# Side-chain replacements in a minibinder against a DUF2958 protein

The starting design was a 74-residue helical minibinder modelled against a DUF2958 domain-containing protein from Hyphomicrobiales. All structures and outcomes here were computed, not measured.

Target sequence: MKIFTKEILDQLAANGAATRAAQNAGQREPDHVPVVKVFNPYGDATWLLTESDPAEPDRLYGLCDLGMGEPELGYVARSEMESVRVNIGGHGLPLERDLYWSTEEPLSVHTERARQARRIMS

Starting design: QTKQEIKNEYADEYNKAKADFRLARFGYEDAKKAEEEGTGDPETNKILKIINLIIMIITAIIMFINELKIKALQ

Predicted starting complex, target first:
């Protein structure tokens, strides 16, 4: 399964460009709606990602929850996410994109909800 | 409960069934390989193949149903 489609990558990049433009103009950074949810189907790790870094396209930004009760905003490498293998019965399984998930709520809403619950609640 | 929250609940059920389908497929493949190699207990290998095939069928149906429910909300 492909975690990051061209459409997802393009939207992540567009969001990152918009953030950079706001920074350059000295304006408040936009509060983007998550573009993609990535998760471990056999565990509790979940990521809600909003943007890629224009200067480092492999660096993604969003709400990161490793399943240890500490959801945090932060960066993750796309290449590292694509390389993860979860060992289930001797089979190495990848992380997955949540195919049918979507949201209209901005990242800040998801972040506050997750901090209160100590896990991503989407 | 919002329409989006309902869709995401169906997505969760789809994802759980997909994960279970994949495990059952691996269980079937492992039992089949054991039969081909002559390892393990022959009756156990046969039973494991049958059980895992049944699980694959059930989980595939659950995936299909939840996809239909999602499309009905769109």
């Amino acid at each position: 399964m492909k975690i990051f489609t061209k459409e997802i990558l393009d939207q992540l990049a567009a969001n990152g460009a918009a953030t950079r433009a706001a920074q350059n103009a000295g304006q408040r950074e936009p509060d983007h709606v998550p573009v993609v949810k990535v998760f471990n189907p056999y565990g509790d790790a979940t990521w809600l990602l909003t943007e890629s870094d224009p200067a480092e396209p492999d660096r993604l930004y969003g709400l990161c929850d490793l399943g240890m009760g500490e959801p945090e905003l932060g960066y993750v490498a796309r290449s590292e996410m694509e390389s993860v293998r979860v060992n289930i019965g001797g089979h190495g399984l990848p992380l997955e994109r949540d195919l049918y998930w979507s949201t209209e709520e901005p990242l800040s809403v998801h972040t506050e909800r997750a901090r209160q619950a100590r896990r991503i609640m989407s | 409960q919002t329409k989006q929250e309902i869709k995401n609940e169906y997505a969760d059920e789809y994802n759980k069934a997909k994960a279970d389908f994949r495990l059952a497929r691996f269980g079937y493949e492992d039992a089949k390989k054991a039969e081909e190699e002559g390892t393990g207990d022959p009756e156990t290998n046969k039973i494991l193949k049958i059980i895992n095939l049944i699980i694959m069928i059930i989980t595939a149906i659950i995936m299909f149903i939840n996809e239909l429910k999602i499309k009905a909300l769109q």

Binder helix 1 supplied most of the interface. Its Q4 and N8 hydrogen-bonded to target S102, while A11 and Y14 surrounded the target's loop residue Y100, joined by E67 and I70 from helix 2. Further along helix 1, N15 met target F39 and D98, K18 and R22 formed salt bridges with target E96, and A19 and L23 lay against target Y42. Binder F26 rested on the target's strand residues H91 and L93.

Each variant was built from, and compared with, the best design so far, called the reference.

## F26->Y

According to the prediction, F26->Y bound about as well as the reference, which was kept. Both rings lay against target H91 and L93, and the added hydroxyl apparently contributed little.

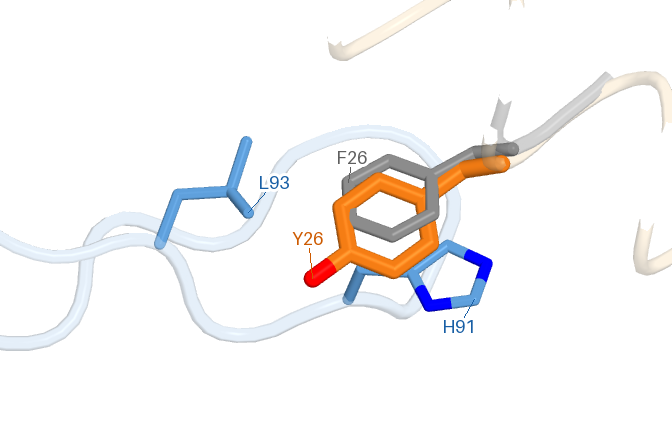
F26->Y beside target H91 and L93, with the old side chain gray, the new one orange and target residues blue. Dashes in these pictures mark polar contacts in a single prediction; the discussion ignores those that don't recur across predictions.

## A19->S and L23->E

Grafting A19->S and L23->E onto the reference loosened its predicted grip. Both positions gave up contact with target Y42, and the binder adopted another pose. There, S19 touched target F39 and hydrogen-bonded to target D98, while E23 formed a salt bridge with target K37. Polar groups probably suited the Y42 ring less well, though neither replacement was tested alone.

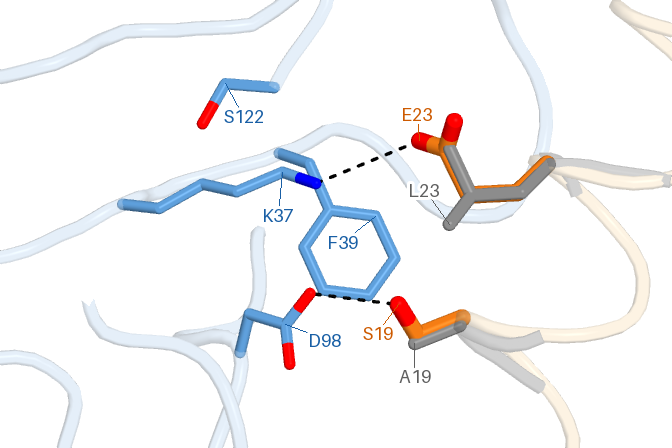
A19->S and L23->E with target K37, F39, D98 and S122, the old binder laid onto the new pose.

## I70->L

The I70->L variant was expected to bind more weakly than the reference. Leucine still touched target Y100, but binder Q4 lost its packing against target S102, and binder N8 lost both its contact with target W101 and its hydrogen bond to the S102 backbone. Moving the side-chain branch may have altered how the helices sat against this loop.

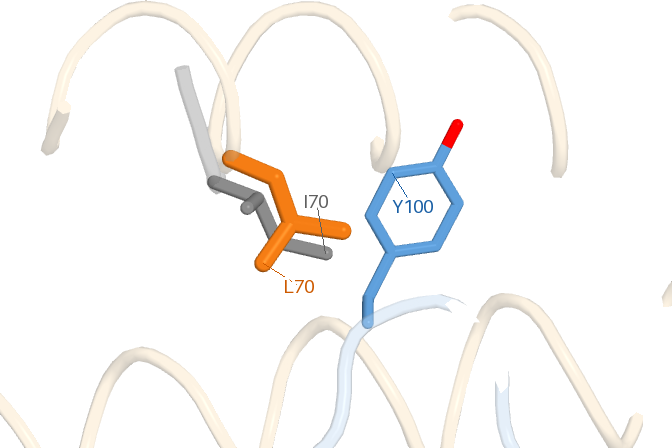
I70->L beside target Y100.

## A19->G

With A19->G in the binder, predicted affinity fell sharply. Glycine kept the backbone hydrogen bond to target Y42 but lacked the methyl group that had rested against that residue. The lost packing and glycine's poor helix propensity could both have contributed.

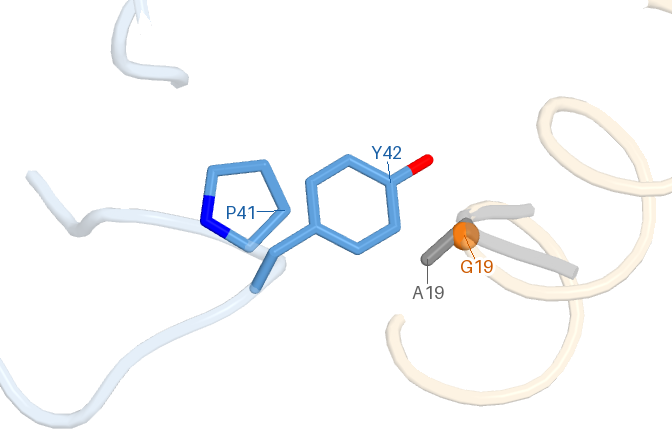
A19->G beside target P41 and Y42.

## R22->T

When R22->T was applied, modelled binding strengthened, and the variant became the reference. Arginine had lain against target L93 and paired with target E96, whereas threonine only grazed target Y42 and L93. The backbone hydrogen bond from binder A19 to Y42 also disappeared. These losses did not explain the improvement.

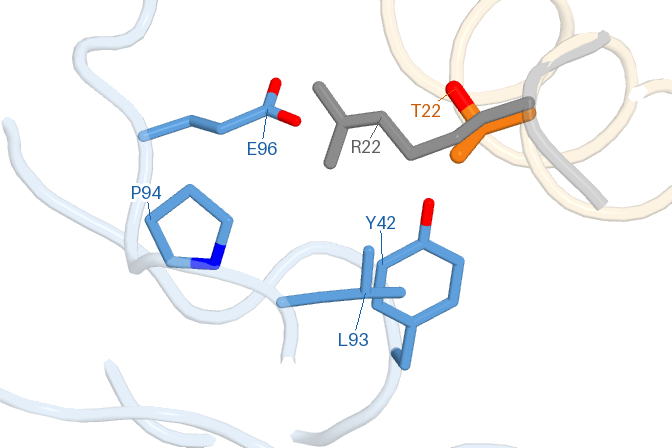
R22->T with target Y42, L93, P94 and E96.

## Q4->I

Variant Q4->I had higher predicted affinity than the reference and was carried forward. Glutamine had hydrogen-bonded to the side chain and backbone of target S102 and touched S102 and T103. Isoleucine instead leaned on target E104, while binder K7 gained a hydrogen bond to the backbone of target Y100. Nonpolar packing at this end may have seated the helix better along the loop.

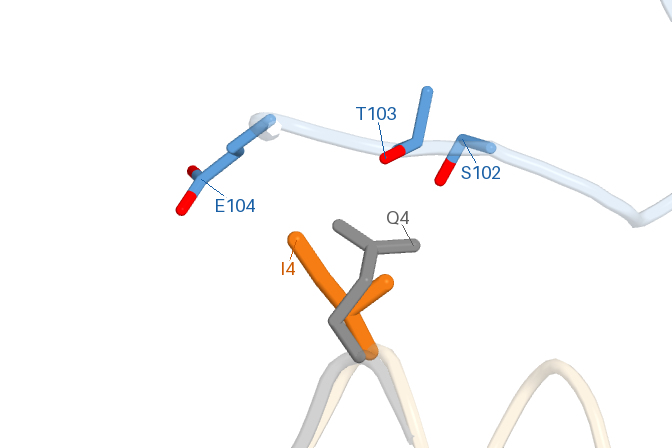
Q4->I beside target S102, T103 and E104.

## I4->K

The prediction had I4->K binding less well than the reference, so isoleucine stayed. Lysine extended the packing from target E104 to S102 and T103 and added a salt bridge with E104, but binder K7 lost its bond to the target Y100 backbone. The new charge pair, perhaps weakened by surrounding water, apparently did not compensate.

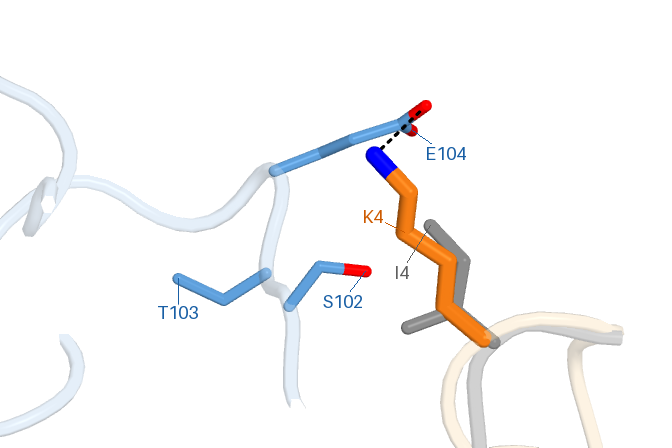
I4->K beside target S102, T103 and E104.

## N8->W

Introducing N8->W greatly loosened the binder's predicted grip. Asparagine had fitted against target W101 and hydrogen-bonded to the target S102 backbone; with tryptophan, the binder could not be placed reliably. The indole was probably too large for a site suited to a compact amide.

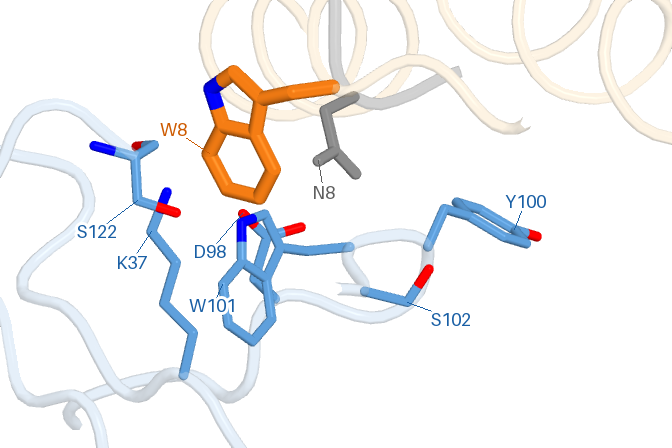
N8->W laid onto the earlier design's pose, with target K37, D98, Y100, W101, S102 and S122.

## Y14->F and D30->A

The variant with Y14->F and D30->A was expected to show weaker binding than the reference. Phenylalanine preserved the contact with target Y100, but alanine made no lasting contact where D30 had hydrogen-bonded to target H91 in the reference. That lost bond was a plausible cause, although the missing tyrosine hydroxyl could not be excluded.

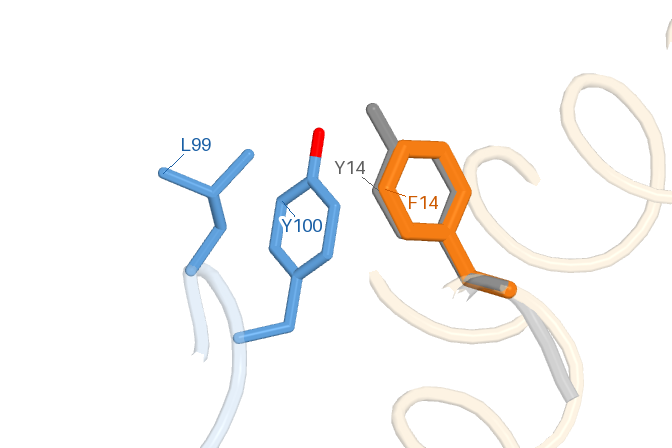
Y14->F beside target L99 and Y100.

## A11->V and D12->F

Once the binder carried A11->V and D12->F, its computed affinity dropped steeply. Valine still met target Y100. Phenylalanine removed the like-charge pairing between binder D12 and target D98 but found no stable partner, and binder N8 lost contact with target W101. Added bulk at either position may have disturbed the fit against the loop.

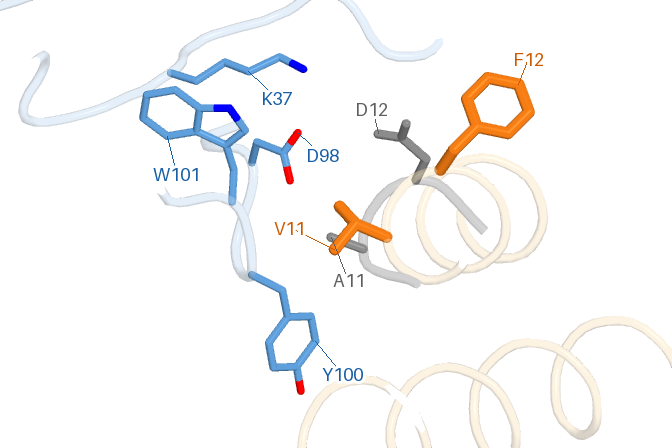
A11->V and D12->F with target K37, D98, Y100 and W101.

## N15->R

Applying N15->R weakened modelled binding. Arginine kept the contact with target F39 and exchanged the hydrogen bond to target D98 for a salt bridge, but brought its positive charge near target K37. Elsewhere, binder A19 regained its backbone bond to target Y42, and binder D12 no longer sat near D98. Repulsion from K37, or arginine's size, may have outweighed these benefits.

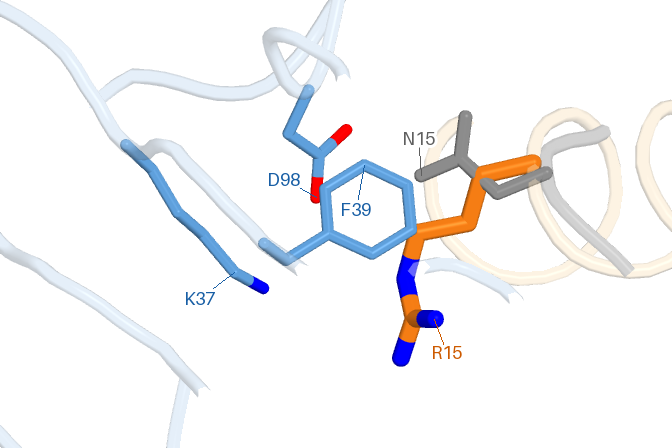
N15->R with target K37, F39 and D98.

## K18->Y

For K18->Y, predicted affinity was lower than for the reference. Tyrosine lay against target E96 but could not reproduce lysine's salt bridge, suggesting that charge mattered more here than contact area.

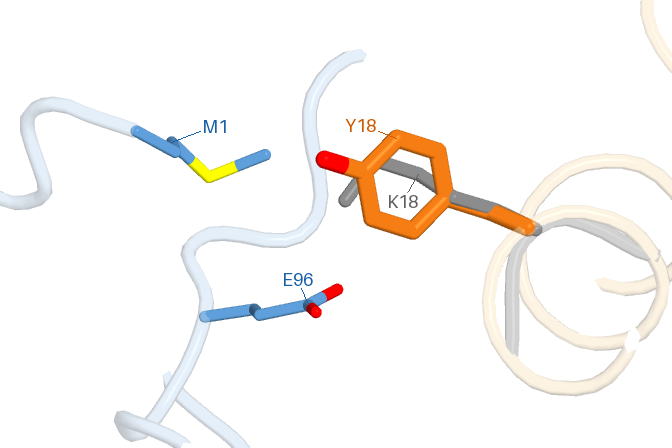
K18->Y with target M1 and E96.

## F26->N

According to the prediction, F26->N bound far worse than the reference. Phenylalanine had covered target H91 and L93, whereas the asparagine variant yielded no trustworthy binding arrangement. A short polar amide presumably could not supply the nonpolar surface that anchored this end of the helix.

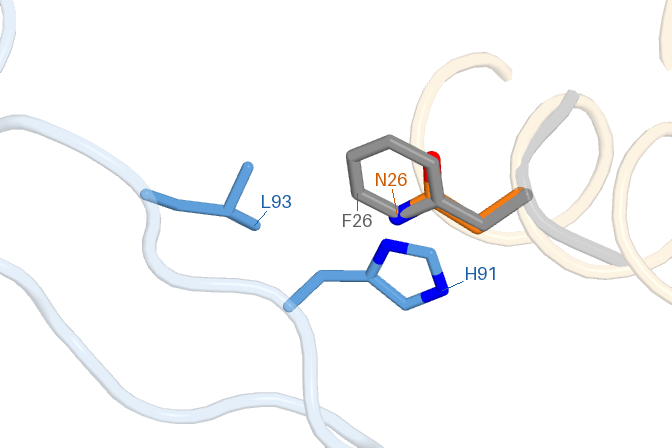
F26->N laid onto the earlier design's pose, with target H91 and L93.

## A17->V and F26->L

Grafting A17->V and F26->L onto the reference improved its predicted grip, and both were carried forward. Leucine took over the packing against target H91 and L93, suggesting that the site needed a hydrophobic surface but not necessarily a ring. Binder position 17 had no persistent target contact before or after. Leucine may have fitted better, but an indirect contribution from valine remained possible.

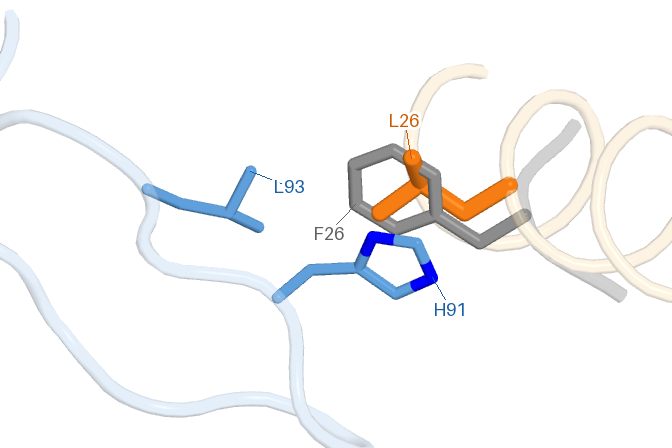
F26->L beside target H91 and L93.

## A19->N

The A19->N variant was expected to bind less tightly than the reference. Asparagine retained contact with target Y42 and added a hydrogen bond to it. Accommodating a larger, polar group probably cost more than that bond returned.

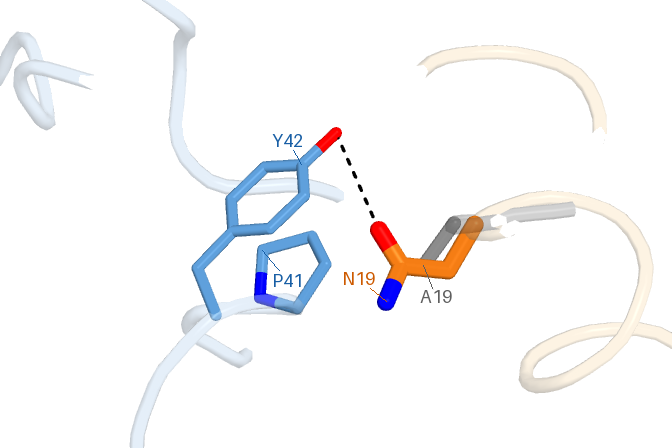
A19->N beside target P41 and Y42.

## Y14->L and A19->L

With Y14->L and A19->L in the binder, predicted affinity fell far below that of the reference. The leucines still touched target Y100 and Y42, respectively, but binder L23 lost contact with Y42 and binder E67 lost its hydrogen bond to Y100. Crowding at position 19 would fit the asparagine result, although its effect could not be separated from losing the ring at position 14.

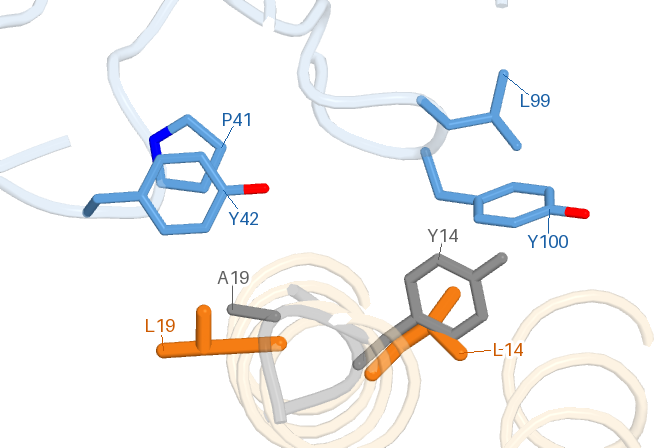
Y14->L and A19->L with target P41, Y42, L99 and Y100.

## The final design and what the target favored

The best design carried Q4->I, A17->V, R22->T and F26->L. It was predicted to bind far better than the start, with a confidently modelled interface.

Final design: QTKIEIKNEYADEYNKVKADFTLARLGYEDAKKAEEEGTGDPETNKILKIINLIIMIITAIIMFINELKIKALQ

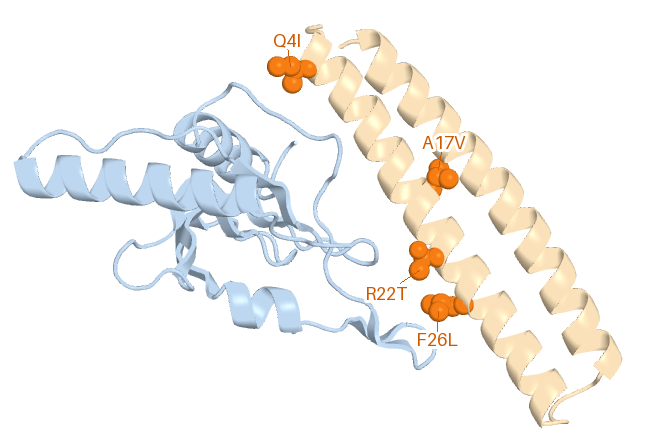
The final complex, with the target pale blue, the binder pale orange and side chains that differ from the start as orange spheres.

The predictions favored a binder that enclosed target Y100 with A11, Y14, E67 and I70, and met target Y42 with nonpolar A19 and L23. Alanine did best at position 19, seemingly providing packing without crowding. Target H91 and L93 favored a sizeable hydrophobic side chain at binder position 26, possibly helped by the hydrogen bond from D30. Elsewhere on the binder, the preferred residues were isoleucine at 4, compact hydrogen-bonding asparagines at 8 and 15, positively charged lysine at 18, and threonine over arginine at 22. The better designs also kept the bond from binder K7 to the target Y100 backbone.

The predictions disfavored a bulky ring at binder position 8, enlarging 11 and 12 together, glycine or larger residues at 19, and a small polar group at 26. New salt bridges from positions 4, 15 and 23 all appeared in variants with weaker predicted binding, suggesting that charge pairing was no substitute for a close fit along the target's loops.